Substitutions in a nanobody against a YCII-related domain-containing protein

The target was a YCII-related domain-containing protein from Hyphomicrobiales.

Target sequence: MLIVRLAYNAPGKENERAQNLAAHSAHLRSGMAKLLQSGPIYAADGERVGALIVFDAQDFAEVEAFSAADPFVSSGVYNEVRLMRWEKTIG

Starting nanobody, numbered sequentially rather than by an antibody scheme: QVQLQESGGGLVQAGGSLRLSCAGSGRTDDIRVAAWFRQAPGKEREFVSSIVFNNNYPVYRDSVKGRFTIARDNAANAVYLQMNSLKPEDTAVYYCAAILPSEAQTYWGQGTQVTVSS

The two are predicted to dock like this:
Amino acid sequence: MLIVRLAYNAPGKENERAQNLAAHSAHLRSGMAKLLQSGPIYAADGERVGALIVFDAQDFAEVEAFSAADPFVSSGVYNEVRLMRWEKTIG
Amino acid sequence: QVQLQESGGGLVQAGGSLRLSCAGSGRTDDIRVAAWFRQAPGKEREFVSSIVFNNNYPVYRDSVKGRFTIARDNAANAVYLQMNSLKPEDTAVYYCAAILPSEAQTYWGQGTQVTVSS
Repeated sequence: MLIVRLAYNAPGKENERAQNLAAHSAHLRSGMAKLLQSGPIYAADGERVGALIVFDAQDFAEVEAFSAADPFVSSGVYNEVRLMRWEKTIG
Repeated sequence: QVQLQESGGGLVQAGGSLRLSCAGSGRTDDIRVAAWFRQAPGKEREFVSSIVFNNNYPVYRDSVKGRFTIARDNAANAVYLQMNSLKPEDTAVYYCAAILPSEAQTYWGQGTQVTVSS
């Protein structure tokens, strides 16, 4: 199934982001989960507010495990994470 | 370079218990996550449980919650999966995985067979 993770940035975490960026990028490529698409999300004013990932996963627990191990989650760079099943109808 | 070896599999009757072990060797200092996966014949490999090393945060597949417990032993450089109240649908080869974000790598063991008879 397709599962979407929306992750939103915590305010004031610029140092934690800089410290964890390489580890976060490596986590996304680690093979722990199958990522189909990944990228930052922006508010209308152009501010980077978080990231979106589309997973090909068997269940939510697989994506929950990936997110729990994400250095941006454990370091507090993300302060809100939402997991949703997604059905692709166009594309 | 990390090598993983699973042990503790076997044949058990439904309702029984097994404890799987995953021993790591090589350059294990950078392991950040250990996980258990399983694969039944003719099925895709599926996630069972994981533990994050910095805070020991566990995650479980819904079908095993309350029956399985993942735990870590830093001194032994090992991760365990205690499996209680086993069911025939838990029959699979169980694989240990170690995730090293610093290497952008996941290492896998060779697997241990668990067979639950009715």

All structures and binding effects described here were predicted by computation, not measured in a laboratory.

The first design carried Y57W in the nanobody's CDR2, where the tyrosine lay against target A68. The substitution produced a large loss in predicted binding. The variant could not be placed on the target with confidence, so I could only guess that the larger indole fitted this helical surface poorly. Y57 stayed.

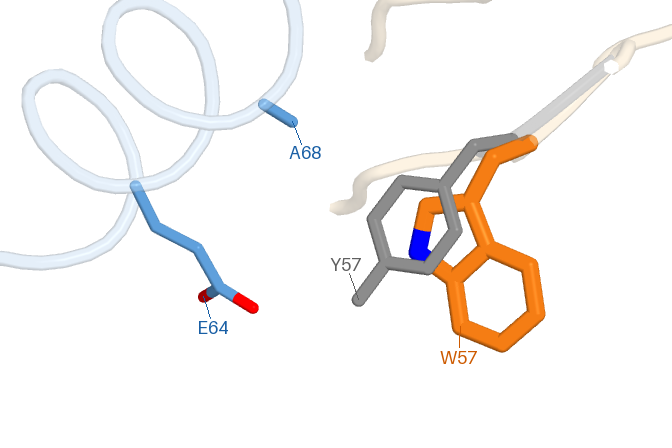
Y57W laid onto the earlier design's pose, with the old side chain in gray, the new one in orange and target E64 and A68 in blue. In every panel, a dashed line is a polar contact in that particular model; a bond that most other predictions lack is treated as absent in the text.

P101K put a lysine in CDR3, replacing a proline that rested on target H27. The predicted interface was far worse than that of the starting design, and no reliable binding orientation emerged. A long, positively charged side chain may have been unwelcome beside this target helix.

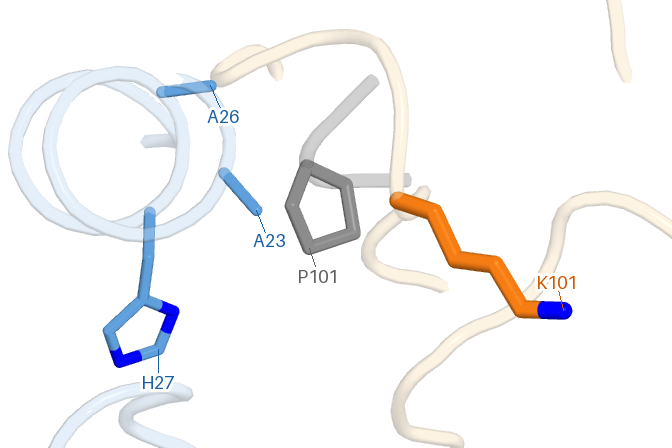
P101K laid onto the earlier design's pose, with target A23, A26 and H27.

P101V exchanged the same proline, with its contact to target H27, for valine. Predicted binding went up, and this became the best design so far. The valine made no persistent contact itself, but binder R32 now lay against target H27 and hydrogen-bonded to it, while binder I99 reached target S30. The benefit was probably indirect, with the loop settling differently once the proline ring was gone.

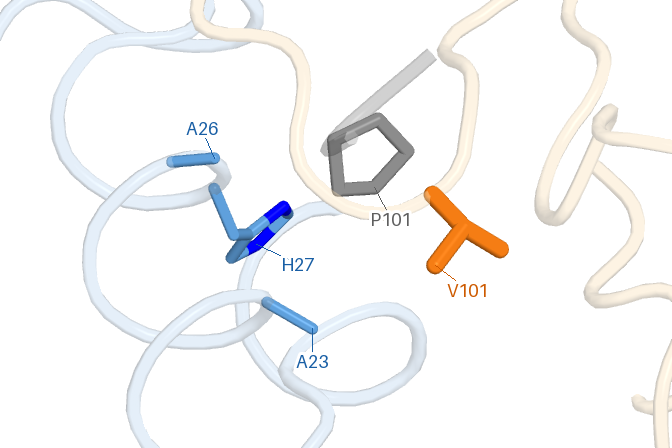
P101V beside target A23, A26 and H27.

E103F replaced a CDR3 glutamate that only grazed target A26 and S30. Modelled binding went down, and E103 was kept. The phenylalanine merely brushed target A26, although binder A104 gained packing there. The ring apparently found too little surface to bury to make up for the glutamate.

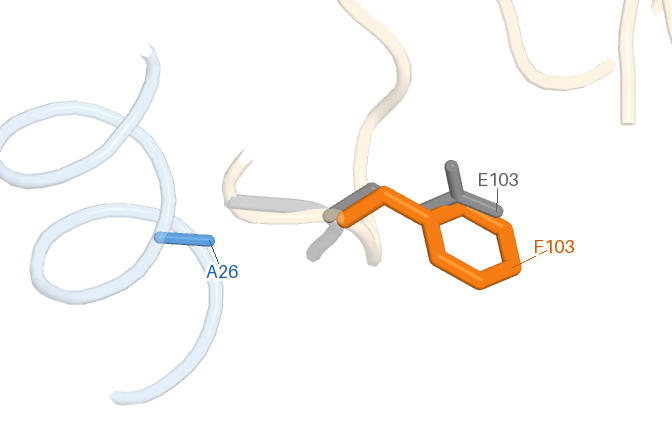
E103F near target A26.

In CDR1, R32N shortened an arginine that lay against target H27 and P71 and hydrogen-bonded to H27 and the backbone of A69. Introduced into the best design so far, it produced a predicted gain in binding and was carried forward with P101V. Asparagine kept only the bond to the target A69 backbone. A compact, neutral amide perhaps supplied that bond without the cost of ordering a long, charged chain.

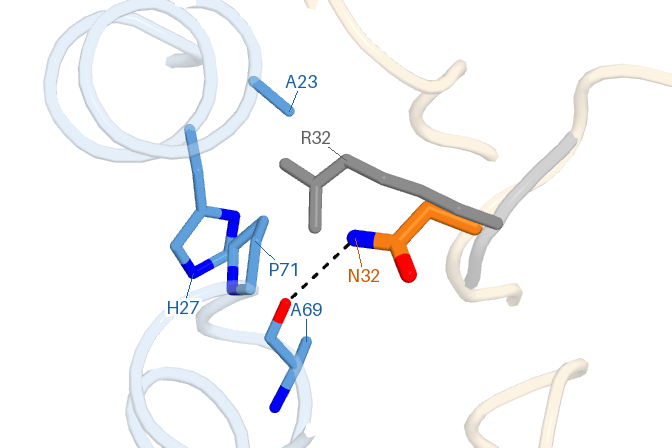
R32N with target A23, H27, A69 and P71.

V52I enlarged a CDR2 valine seated on target A68 and A69. The computed interface was far worse than that of the best design so far. Isoleucine touched the same alanines, but binder N32 and V33 lost their contacts with target A69, and binder I99 came off target S30. The extra carbon seemed to act as a wedge in an already close fit.

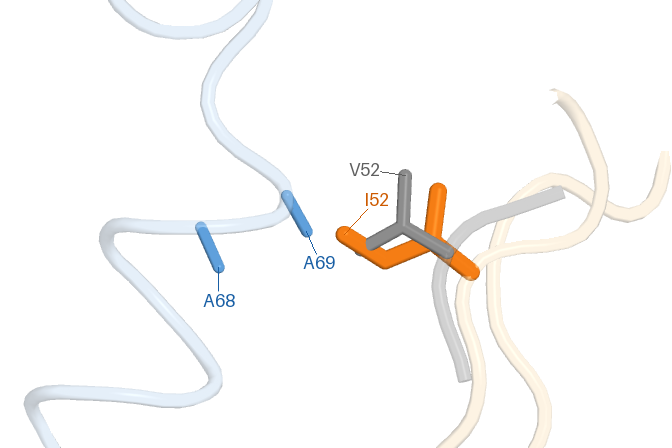
V52I against target A68 and A69.

V52L/I99F changed that valine together with the CDR3 isoleucine that lay on target S30 and M32. With both substitutions made, predicted binding fell, and neither was kept. L52 retained only target A69, and F99 only target M32. Binder V33 also left target A69, and the main-chain hydrogen bond between binder T106 and target S30 disappeared. Added bulk probably disturbed the fit, though the loss could not be assigned to either substitution alone.

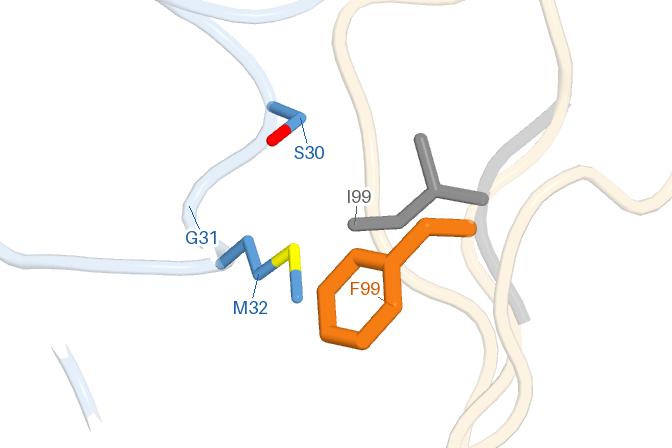
I99F with target S30, G31 and M32.

A104S added a hydroxyl to a CDR3 alanine tucked against target A26 and R29. Predicted binding dropped sharply. Serine kept that packing and even gained a hydrogen bond to the target A26 backbone, so the contacts did not explain the result. Stripping water from the hydroxyl may have cost more than the new bond returned.

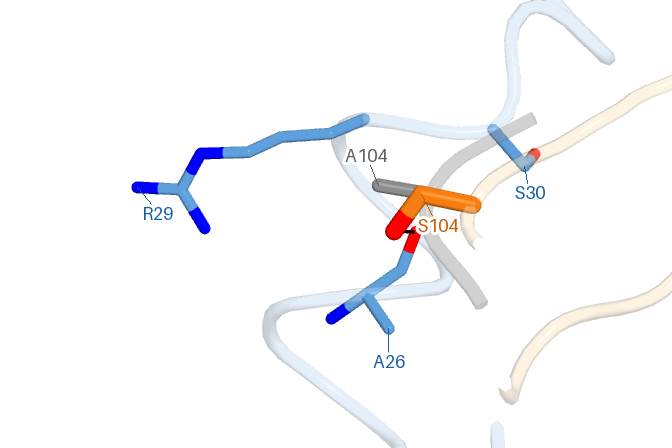
A104S with target A26, R29 and S30.

E103K reversed the charge of the glutamate that skimmed target A26 and S30. In the best design so far, it produced a large loss in modelled binding. Lysine hardly reached target A26. Binder V101 now met target H27 and P71, but binder N32 lost its bond to target A69, and binder V33 and I99 came away from target M32 and S30, respectively. This suggested that a peripheral residue could influence how the whole nanobody sat.

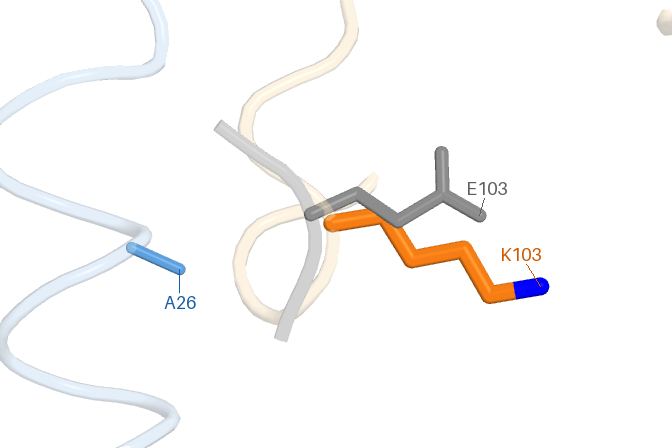
E103K near target A26.

T106H replaced a CDR3 threonine that hydrogen-bonded to the backbone of target S30 through both its main chain and its side chain. The interface was predicted to be far worse than that of the best design so far. Histidine lay on target G31 instead, without those bonds, and binder I99 lost touch with target S30. The ring may have pushed this stretch of CDR3 out of position on the target loop.

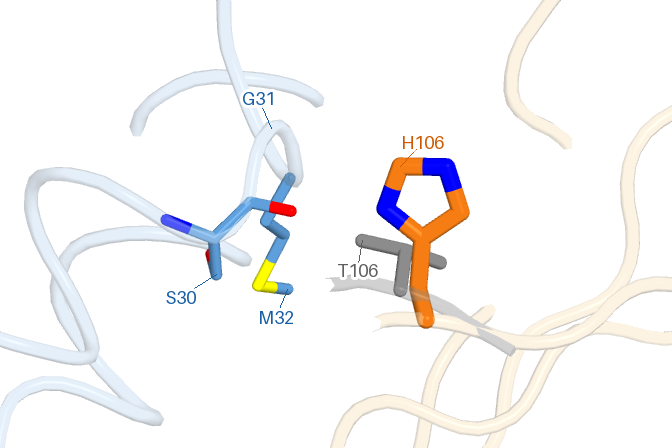
T106H beside target S30, G31 and M32.

N32L put leucine in place of the binder asparagine that bonded to the target A69 backbone. With this substitution, expected binding fell steeply, and the complex had no dependable model. Arginine and asparagine can both donate a side-chain hydrogen bond, whereas leucine cannot, which plausibly accounted for the loss.

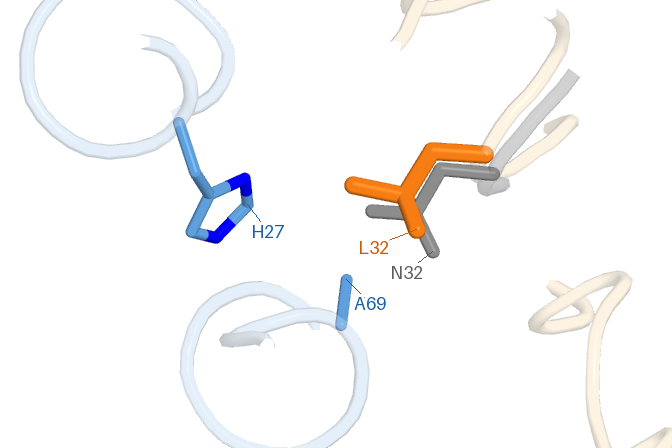
N32L with target H27 and A69.

I99D introduced a carboxylate where the isoleucine covered target S30 and M32. Predicted binding went far down, with no convincing placement of the nanobody. Aspartate would make a poor partner for a methionine side chain and would be costly to bury, so this position probably needed to remain nonpolar.

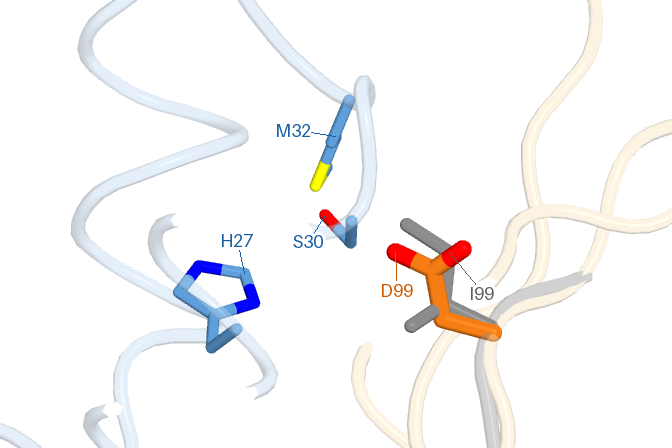
I99D laid onto the earlier design's pose, with target H27, S30 and M32.

A104G removed the methyl group that sat against target A26 and R29. It produced a large loss in computed binding relative to the best design so far. Glycine made only glancing contact with target A26, R29 and S30, and may also have loosened the loop. Taken with the serine result, this pointed to a site suited to a small, nonpolar side chain.

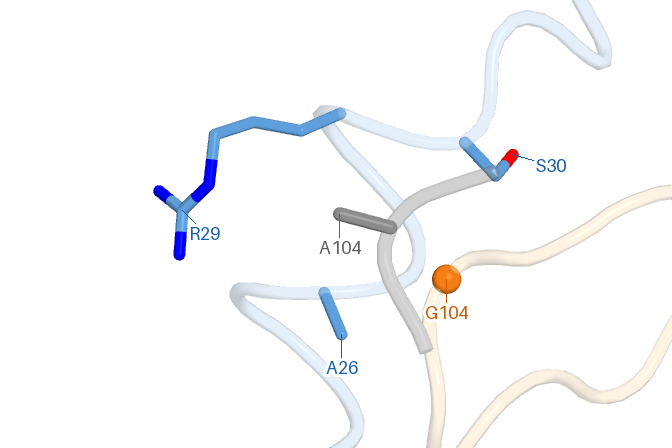
A104G with target A26, R29 and S30.

E103L placed an aliphatic side chain where the glutamate lightly touched target A26 and S30. The modelled interface was far worse than that of the best design so far. Leucine only grazed target A26, and the changes seen with lysine recurred: binder V101 gained target H27 and P71, while binder N32, V33 and I99 lost the same contacts as before. Such similar effects from unlike side chains suggested that removing the glutamate was the problem, perhaps because it supported the shape of CDR3.

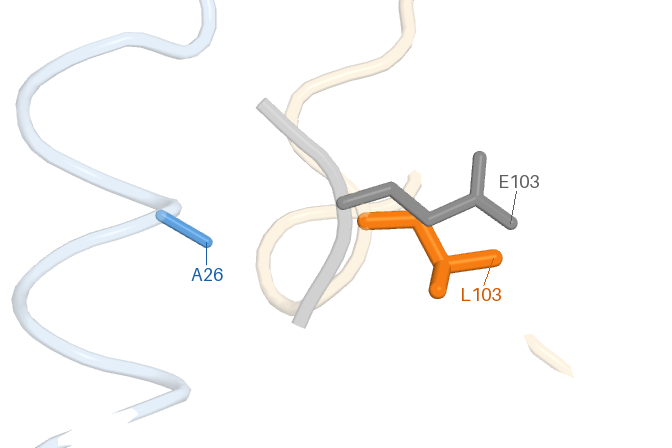
E103L near target A26.

V101K/S102F altered neighboring CDR3 residues, a valine that just reached target A23 and a serine that skimmed target A22, A23 and A26. When both were introduced, predicted binding dropped greatly, and no trustworthy complex was obtained. Lysine at binder position 101 had already fared badly alone, which made it a suspect, but the effect of the phenylalanine was not isolated.

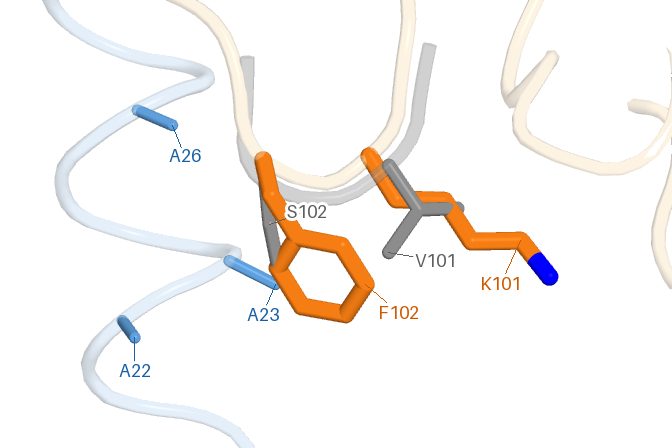
V101K/S102F laid onto the earlier design's pose, with target A22, A23 and A26.

Y57R exchanged the CDR2 tyrosine on target A68 for arginine. Modelled binding went down by a wide margin. Arginine still lay against that alanine, so the contacts offered no clear explanation. Since tryptophan had also done poorly, the particular size and shape of the tyrosine ring may have mattered.

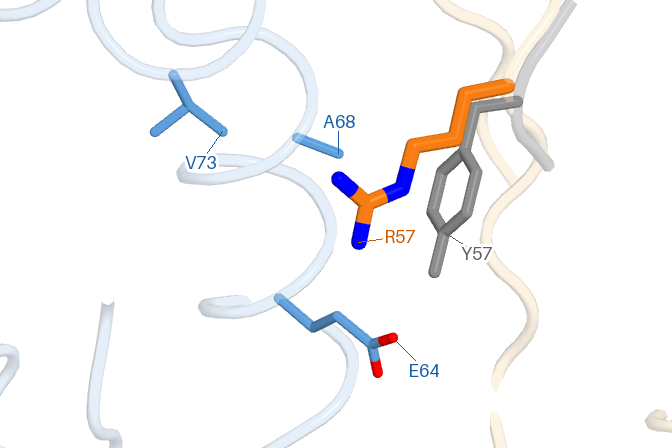
Y57R with target E64, A68 and V73.

N54V/T106I replaced a CDR2 asparagine that brushed target S74 and the CDR3 threonine that hydrogen-bonded to the target S30 backbone. The pair produced a gain in predicted binding and was adopted into the best design so far. V54 still only brushed target S74, while I106 lightly touched target S30 and M32 without the threonine's bonds. These contacts did not explain the gain, and neither substitution was tested alone. Unlike histidine, isoleucine preserved the beta-branched shape of threonine, which may have helped it fit.

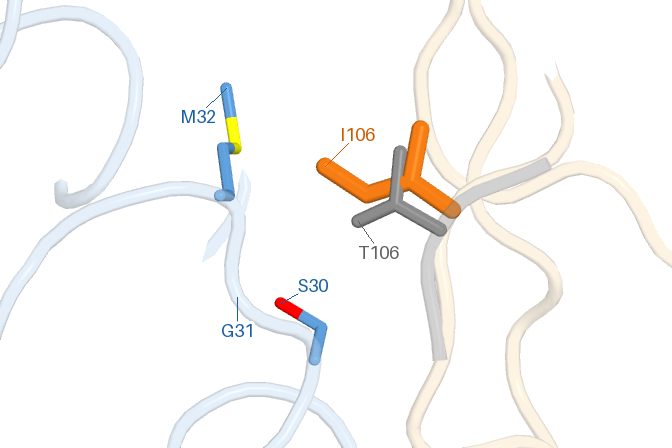
T106I beside target S30, G31 and M32.

N32D turned the binder amide that bonded to the target A69 backbone into a carboxylate. The predicted interface was far worse than that of the best design so far, and the nanobody could not be positioned reliably. Aspartate has nearly the same shape as asparagine, so the likely cause was a negative charge, with no hydrogen to donate, facing a backbone carbonyl. N32 was retained.

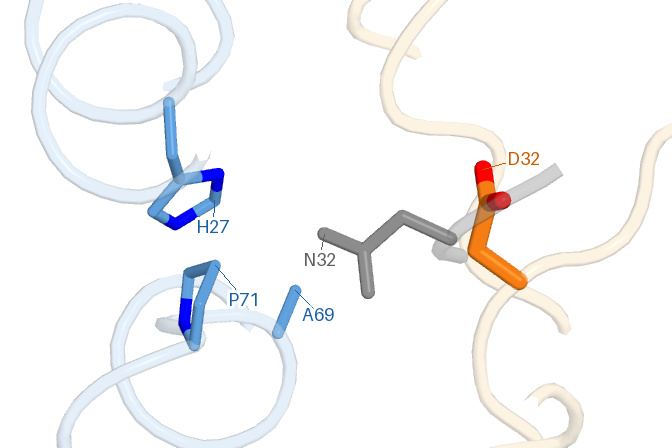
N32D with target H27, A69 and P71.

The best design overall carried R32N/N54V/P101V/T106I. Its interface was modelled with confidence, and it was predicted to bind far better than the starting nanobody.

Final sequence: QVQLQESGGGLVQAGGSLRLSCAGSGRTDDINVAAWFRQAPGKEREFVSSIVFVNNYPVYRDSVKGRFTIARDNAANAVYLQMNSLKPEDTAVYYCAAILVSEAQIYWGQGTQVTVSS

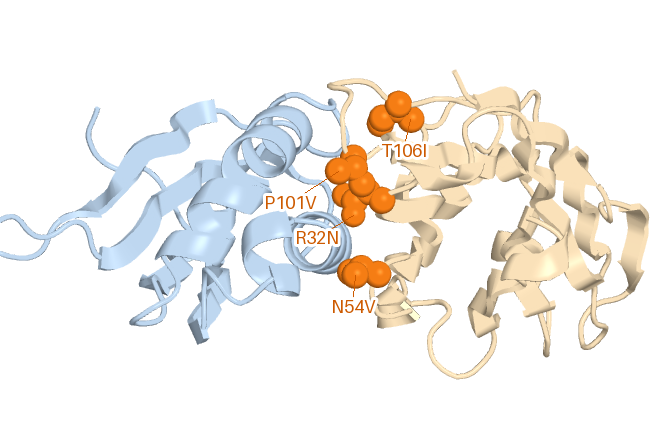
The whole final complex, with the target in pale blue, the binder in pale orange and the side chains that differ from the start as orange spheres.

Taken together, the predictions favored a close, largely nonpolar fit against the target's alanine-rich helices. From the nanobody framework, F47 covered target A61, E62 and A65, R61 formed a salt bridge with target D59, and R45 made a backbone hydrogen bond with target Q58. Binder V59 lay on target E64 and A65, and binder V33 on target M32 and A69. None of these binder positions was varied, so their preferences remained untested.

Among the binder positions that were varied, the predictions favored a neutral hydrogen-bond donor at 32 for the target A69 backbone, valine at 52 on target A68 and A69, and tyrosine at 57 on target A68. In CDR3 they favored isoleucine at 99 on target S30 and M32, and alanine at 104 on target A26 and R29. Despite making little direct contact, valine at 101, glutamate at 103 and the V54/I106 pair were also preferred. They argued against extra bulk at 52, leucine or aspartate at 32, tryptophan or arginine at 57, a carboxylate at 99, lysine at 101 and histidine at 106, and against either adding a hydroxyl to A104 or taking its methyl away.